# Fitting a nanobody to a glycerol dehydratase reactivation factor

How does a binder grip a surface that mixes aromatic and aliphatic side chains with charged loops? Nonpolar groups gain from leaving water, while charges and backbone amides need new partners when they are buried. That is the problem posed by this site on the small subunit of a glycerol dehydratase reactivation factor from Actinomycetota.

Target sequence: MRNVPAQVPTIKLHANSKITDDQLTQVLLGVEEESVPIEVVREDELNPLELAHNAAIASSLGIGIGISLDYVVVTTEKLPTERPYMATWLGDSWINDRHVGENAARLVKRTPLLRLALERSA

Starting nanobody (VHH, 117 residues): QLQLVESGGGLVQAGGSMRLSCAASGFSSDVLLGWHRQAPGKQRELVAKIRDGRIGYDDSVKGRFTISRDNTKNTVYLQMNSLKVEDTAVYYCAALERVGIPAGFYWGQGTQVTVSS

Modelled complex:
Amino acid sequence: MRNVPAQVPTIKLHANSKITDDQLTQVLLGVEEESVPIEVVREDELNPLELAHNAAIASSLGIGIGISLDYVVVTTEKLPTERPYMATWLGDSWINDRHVGENAARLVKRTPLLRLALERSA
Amino acid sequence: QLQLVESGGGLVQAGGSMRLSCAASGFSSDVLLGWHRQAPGKQRELVAKIRDGRIGYDDSVKGRFTISRDNTKNTVYLQMNSLKVEDTAVYYCAALERVGIPAGFYWGQGTQVTVSS
């Protein structure tokens, strides 16, 4: 067991090495605006589903974000890799990216995801 | 049953044009459809994406490729003009079934595009 200073529990974001820091900005801000700590890890893995799953398993909060191929995936440690909680285009709009981060944090806080989707009738 | 069926690939000379189609059977109208490609020995990369009229392109194809969607058929097209040898790759249609819980992420089988000089 590694002797390190006590660390706060965080959401983990695992990004493929080809994803730039600029591409992450709004997702990170969305998580931070919800007052949930987040840590970024870079991996060579290209599959965004695997990245998200690995992140969720590594997170003491059980919530992971995976980013590659301009997709962003949010999942929990309890979900199978191929069926994530949420997945969408990265960089579609800054607002969409921000909402992805907000929703990842809301999973931790157990607050409703995307109120517009919950209010939409069939 | 969910299906992605690509068509339209083949052999074409540099400077030529080609149109790819992807029929996304069984997906909702909110599905996110896009094109990716994988050249030999390289990682798969995004080529073009489309959502609700918002369109994005990789810089290497901007101005030469055009993505479009027929929402009545859930079919996405990739019109490729001014083709270059470096565009040679297997082209994959990808579908991301609406953002929500749970979401689904699907790939087609791919269609080969070969650009000869």

All structures and binding outcomes here are computed, not measured. Numbering runs sequentially along each chain and follows no antibody scheme.

In the starting model, binder Leu32 in CDR1 lies against target Thr88 and Trp89, and CDR2 meets target Trp89 and Asp92. CDR3 reaches target Leu49, Tyr71 and the strand around Met86, while framework His36 hydrogen-bonds to target Tyr71. Each design is made from, and compared with, the parent sequence, meaning the best one so far.

## CDR3 and CDR1 along the target strand

Design 1. Is predicted binding increased, decreased or unchanged by G100W and P102F in CDR3?

Result: Unchanged, and the parent sequence stays. Pro102 only grazes target Pro84 and Tyr85, whereas Phe102 rests against target Glu82 and Arg83. Trp100, like the glycine it replaces, finds no steady partner. Added aromatic surface does not automatically improve an interface.

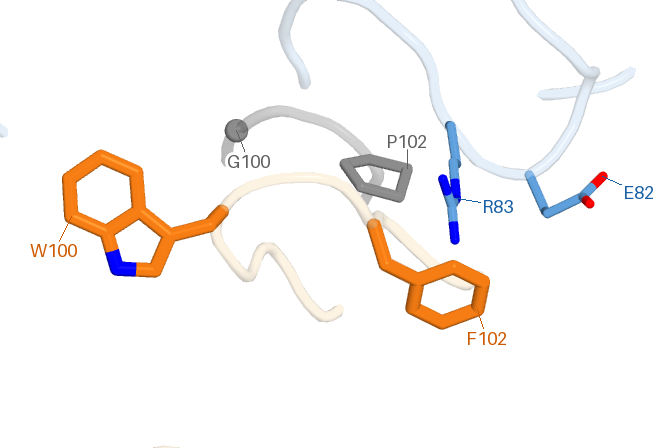
P102F and G100W, with old side chains in gray, new ones in orange, and target Glu82 and Arg83 in blue. Each close-up shows one of several predicted models, with close polar atoms joined by dashes; the description keeps to bonds found in a majority of the models.

Design 2. Does L32I in CDR1 help or harm predicted binding?

Result: Neither, really, so leucine stays. Isoleucine keeps the contacts with target Thr88 and Trp89 and adds Tyr71. These equally sized hydrophobic side chains seem to serve about equally well.

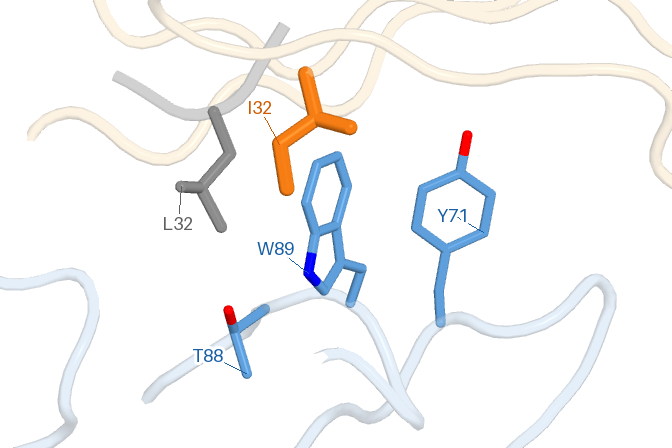
L32I beside target Tyr71, Thr88 and Trp89.

Design 3. Does R98Y in CDR3 affect how the nanobody binds?

Result: It seems to: predicted binding improves greatly, and this becomes the parent sequence. Arg98 has no steady target contact. Tyr98 lies across target Pro84, Met86 and Ala87, hydrogen-bonds to the Ala87 backbone, and uses its own backbone to bond to target Arg83. A ring tipped with a hydroxyl plausibly suits a nonpolar patch edged by exposed backbone.

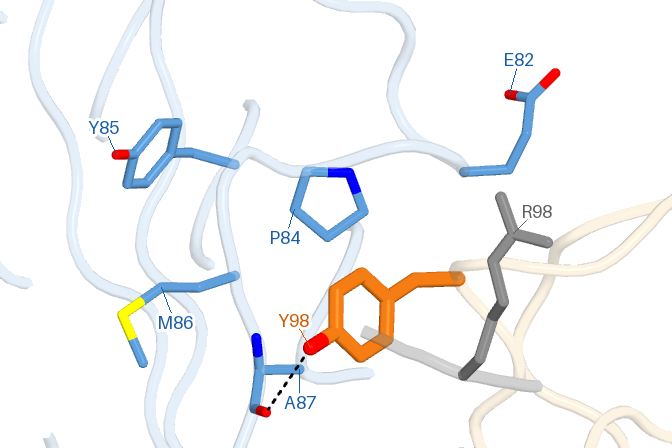
R98Y beside target Pro84, Tyr85, Met86 and Ala87.

Design 4. True or false: A103L in CDR3 weakens predicted binding?

Result: True, it becomes much weaker in the model, and alanine stays. Both residues touch target Glu82 and Arg83, but with leucine, contacts elsewhere disappear, including the salt bridge from binder Lys49 to target Asp92. The extra bulk may disturb how the binder sits.

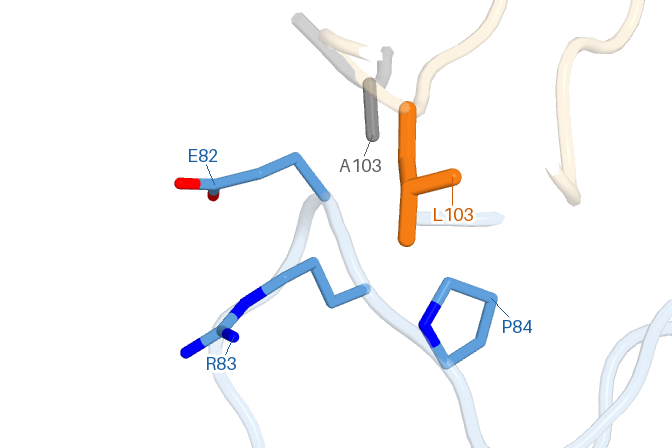
A103L beside target Glu82, Arg83 and Pro84.

## Around target Trp89, Tyr71 and Ala87

Design 5. Is predicted binding increased, decreased or unchanged by K49L in CDR2 with G104I in CDR3?

Result: Decreased, sharply, and both are dropped. Lys49 forms salt bridges with target Asp70 and Asp92, touches Trp89 and bonds to the Leu90 backbone. Gly104 only brushes target Leu49 and Glu82. The variant cannot be placed reliably on the target. Either lost charge or lost glycine flexibility could be responsible.

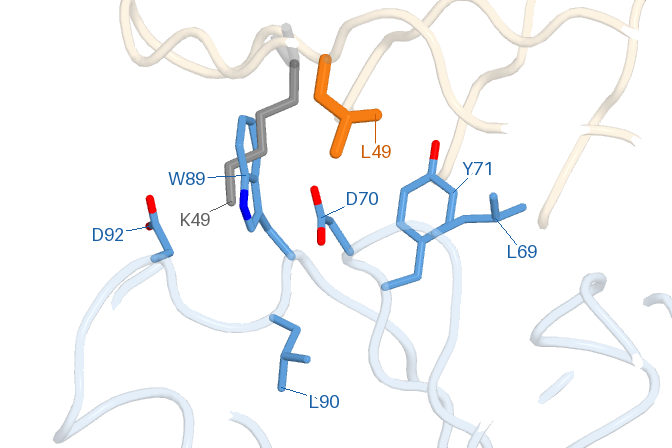
K49L with target Asp70, Trp89, Leu90 and Asp92.

Design 6. Does L32S in CDR1 help or harm predicted binding?

Result: It harms it badly, so leucine stays. In the parent sequence, Leu32 contacts target Tyr71, Ala87, Thr88 and Trp89. Serine scarcely reaches Trp89, the binder shifts, and its Lys49 loses both salt bridges. A small polar side chain probably leaves this largely hydrophobic patch unfilled.

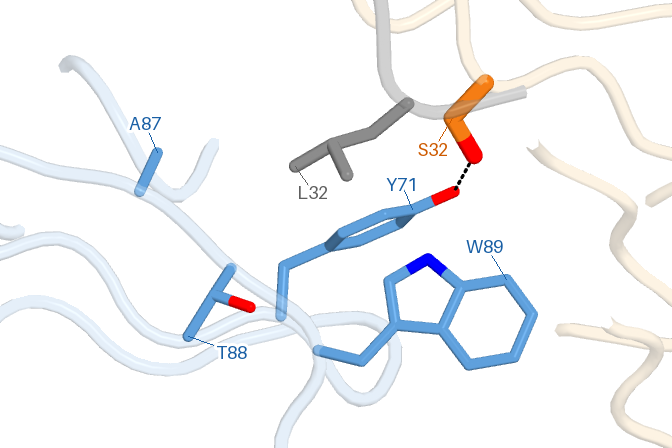
L32S among target Tyr71, Ala87, Thr88 and Trp89.

Design 7. Does Y98M in CDR3 affect binding?

Result: It seems to: predicted binding weakens, and tyrosine stays. Methionine preserves the packing against target Pro84, Met86 and Ala87 and the backbone bond to Arg83, but loses the hydrogen bond to the Ala87 backbone. This suggests that tyrosine's hydroxyl, and perhaps its flat ring, adds something beyond hydrophobic cover.

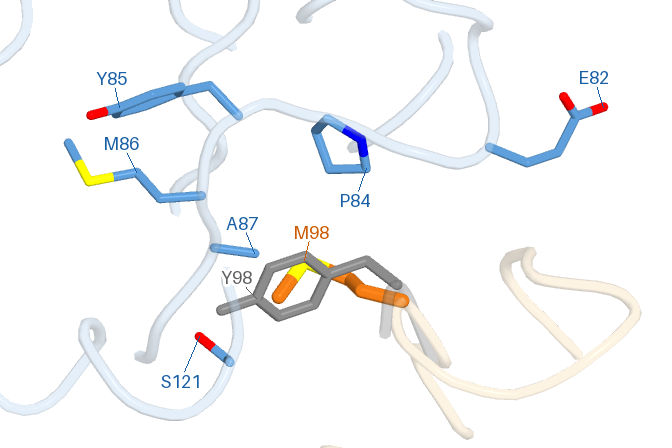
Y98M beside target Pro84, Met86 and Ala87.

Design 8. True or false: F105P in CDR3 strengthens predicted binding?

Result: False, it is predicted to become far weaker, and phenylalanine stays. Phe105 spans target Asn47, Pro48, Leu49 and Tyr71. Proline keeps all but Asn47, yet the binder shifts and its Lys49 salt bridges break. Proline's smaller surface and constrained backbone may both contribute.

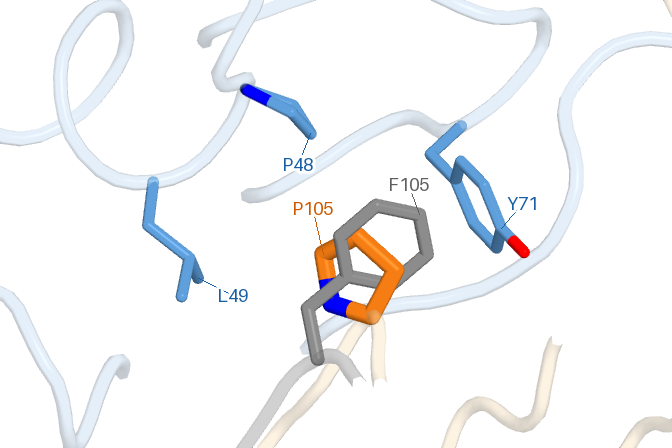
F105P beside target Pro48, Leu49 and Tyr71.

Design 9. Is predicted binding increased, decreased or unchanged by R51I in CDR2?

Result: Decreased, so arginine stays. Isoleucine keeps arginine's contact with target Trp89 and adds Leu118, so local packing does not explain the decline. The cost may lie farther away, where binder Tyr98 loses its hydrogen bond to target Ala87 and binder Leu96 leaves target Leu49.

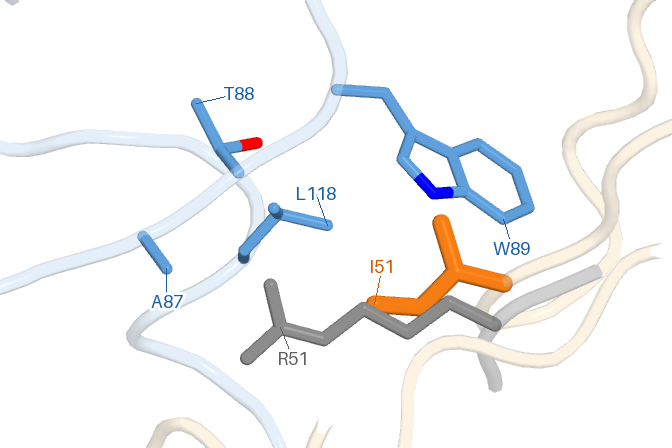
R51I with target Ala87, Thr88, Trp89 and Leu118.

Design 10. Do Y98R and G104S in CDR3 together help or harm predicted binding?

Result: They harm it severely, and neither is kept. The binder shifts, and Arg98 trades tyrosine's contacts for packing against target Thr88 and a salt bridge to Asp92. Ser104 has no steady contact where glycine had only faint ones. The new charge pair apparently cannot make up the loss, though the two substitutions are not separated here.

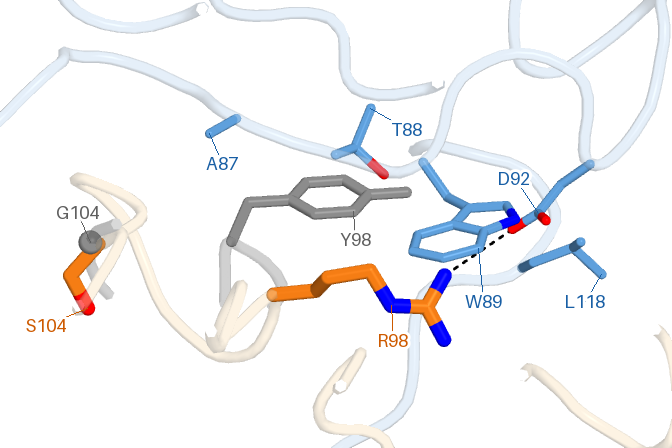
Y98R and G104S with target Ala87, Thr88, Trp89 and Asp92.

Design 11. Do L32M in CDR1 and R54Q in CDR2 together affect binding?

Result: They seem to: predicted binding improves, and both enter the parent sequence. Met32 touches target Tyr71, Ala87, Thr88 and Trp89, just as leucine does. Gln54 stays against target Leu118 but lacks arginine's hydrogen bond to its backbone. Flexible methionine might fit more snugly, but the contacts do not explain the gain, and neither substitution can claim it alone.

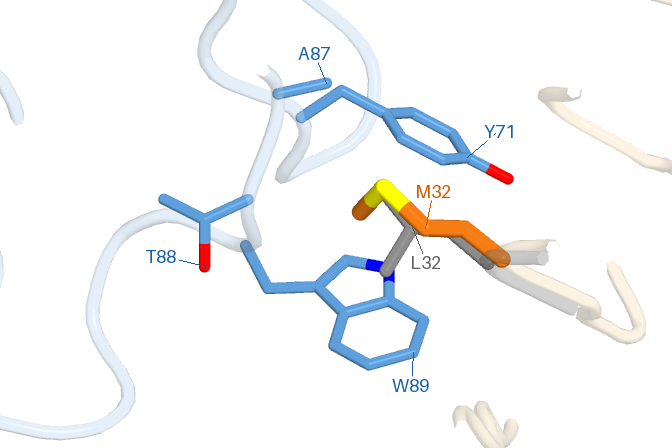
L32M among target Tyr71, Ala87, Thr88 and Trp89.

Design 12. True or false: M32P in CDR1 weakens predicted binding?

Result: True, the modelled binding is much weaker, and methionine stays. Of methionine's target partners, proline keeps only Trp89. Binder Tyr98 also loses its backbone bond to target Arg83 and its contact with Pro84, suggesting that a poor fit in CDR1 unsettles CDR3.

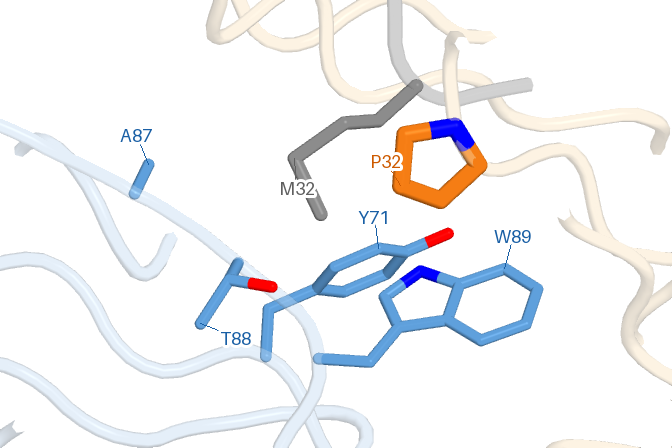
M32P with target Tyr71, Ala87, Thr88 and Trp89.

## Near target Leu49 and Tyr71

Design 13. Is predicted binding increased, decreased or unchanged by R51W in CDR2 with F105L in CDR3?

Result: Decreased, greatly, and both are dropped. In the parent sequence, Arg51 touches target Trp89 and hydrogen-bonds to the Ala87 backbone, while Phe105 covers target Asn47, Pro48, Leu49 and Tyr71. The variant has no dependable bound arrangement. A bulky ring at 51, a missing ring at 105, or both could be the cause.

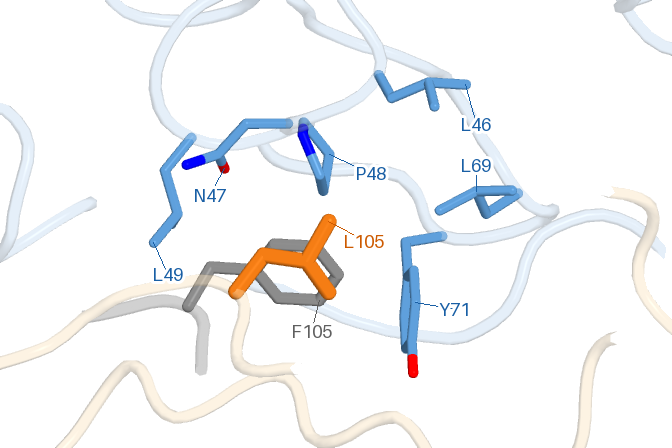
F105L with target Asn47, Pro48, Leu49 and Tyr71.

Design 14. Does L96Y in CDR3 help or harm predicted binding?

Result: It harms it greatly, so leucine stays. Leu96 sits among target Leu49, Tyr71 and Ala87, and with tyrosine the model finds no convincing placement. The larger, more polar side chain probably does not fit this nonpolar space.

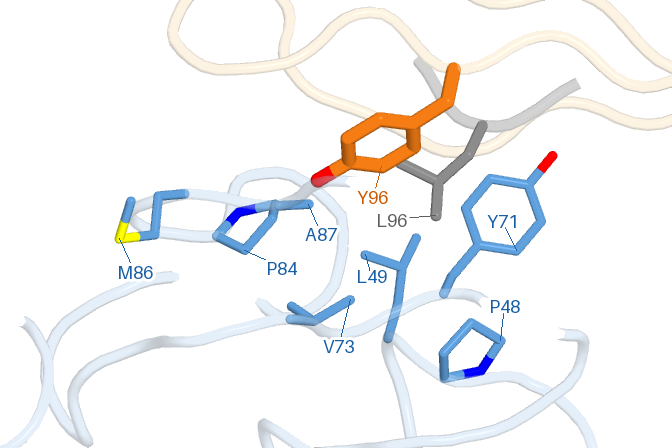
L96Y with target Leu49, Tyr71, Val73 and Ala87.

## From target Arg83 across to Leu118

Design 15. Do Q54R in CDR2 and Y98R in CDR3 together affect binding?

Result: They seem to: predicted binding weakens sharply, and neither is kept. Position 54 exchanges contact with target Leu118 for a salt bridge to Asp92. Arg98 merely skims target Ala87, giving up tyrosine's packing and hydrogen bonds. That loss looks the likelier cause, although a paired change cannot establish it.

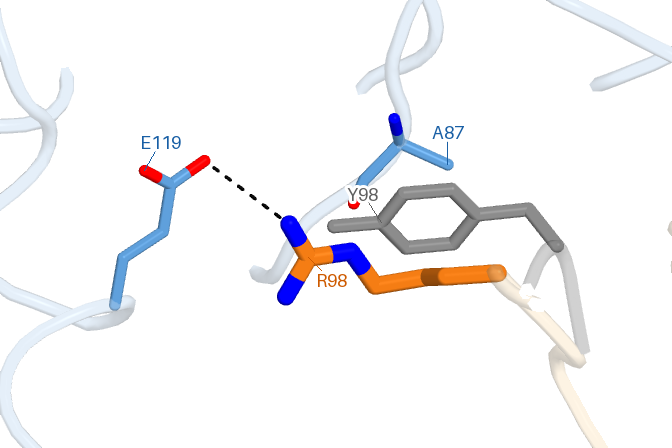
Y98R with target Ala87 and Glu119.

Design 16. True or false: Y98R alone weakens predicted binding?

Result: True, it is computed to be far weaker, and tyrosine stays. Without tyrosine's contacts to target Arg83, Pro84, Met86 and Ala87, the binder's position becomes uncertain. This substitution is therefore enough for a large loss, probably because a flexible, charged side chain suits the patch poorly.

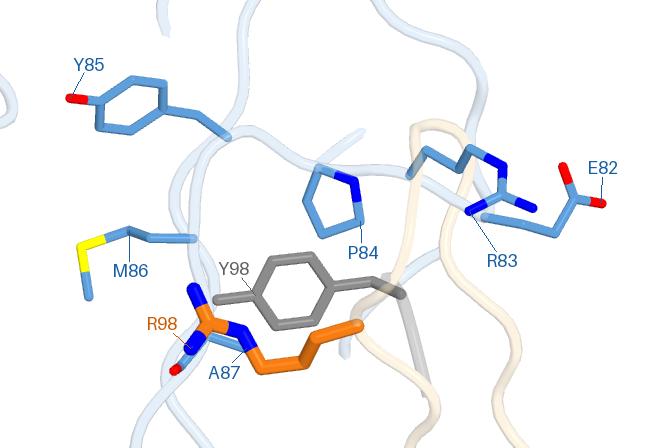
Y98R laid onto the earlier pose, with target Arg83, Pro84, Met86 and Ala87.

Design 17. Is predicted binding increased, decreased or unchanged by Q54W in CDR2 with E97D in CDR3?

Result: Increased, and both join the parent sequence. Gln54 touches only target Leu118, whereas Trp54 also reaches target Trp89 and Asp92. Position 97 has just a glancing contact with target Glu82 before and after. The broad indole ring is a plausible source of the gain, but it is not tested alone.

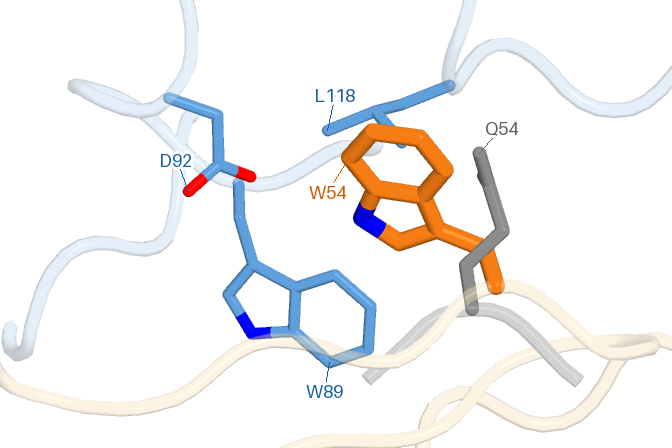
Q54W beside target Trp89, Asp92 and Leu118.

Design 18. Do M32P in CDR1 and V99E in CDR3 together help or harm predicted binding?

Result: They harm it badly, and both are dropped. Met32 contacts target Tyr71, Ala87, Thr88 and Trp89, and the backbone of binder Val99 bonds to target Arg83. The variant yields no trustworthy complex. Proline alone is damaging in design 12, so it may suffice here, and the effect of glutamate remains unknown.

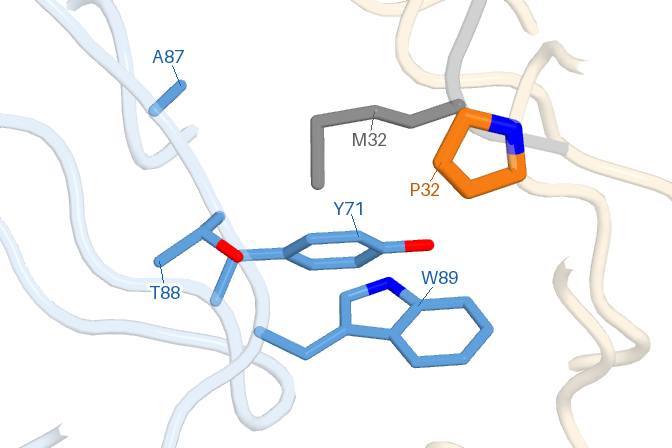
M32P beside target Tyr71, Ala87, Thr88 and Trp89.

## The interface as a whole

The best design overall is design 17. It carries L32M, R54W, E97D and R98Y relative to the start and is predicted to bind far better.

Final sequence: QLQLVESGGGLVQAGGSMRLSCAASGFSSDVMLGWHRQAPGKQRELVAKIRDGWIGYDDSVKGRFTISRDNTKNTVYLQMNSLKVEDTAVYYCAALDYVGIPAGFYWGQGTQVTVSS

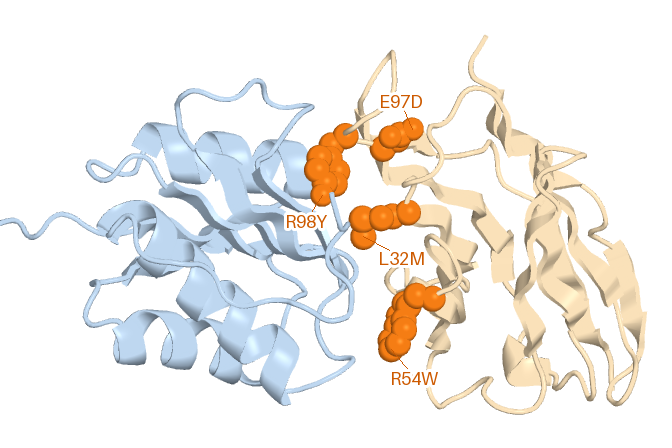
The final complex, with the target pale blue, the binder pale orange and side chains that differ from the start as orange spheres.

The predictions favor fitted hydrophobic packing supported by hydrogen bonds involving backbone. The clearest preference is tyrosine at binder position 98, covering target Pro84, Met86 and Ala87. Methionine does worse there, and arginine far worse. Position 32 favors a sizeable nonpolar side chain, such as leucine, isoleucine or methionine, against target Tyr71 and Trp89. Binder Leu96 and Phe105 cover target Leu49 and Tyr71.

In CDR2, the favored arrangement gathers Lys49, Arg51 and Trp54 around target Trp89, with Lys49 paired to target Asp92, though the evidence for positions 49 and 54 comes from paired substitutions. Framework His36 and Trp107 contact target Leu69 but are never varied.

The predictions argue against serine or proline at binder position 32, proline at 105, isoleucine at 51, and the added bulk of tyrosine at 96 or leucine at 103. They also disfavor gaining a salt bridge at the cost of the packing along the target strand.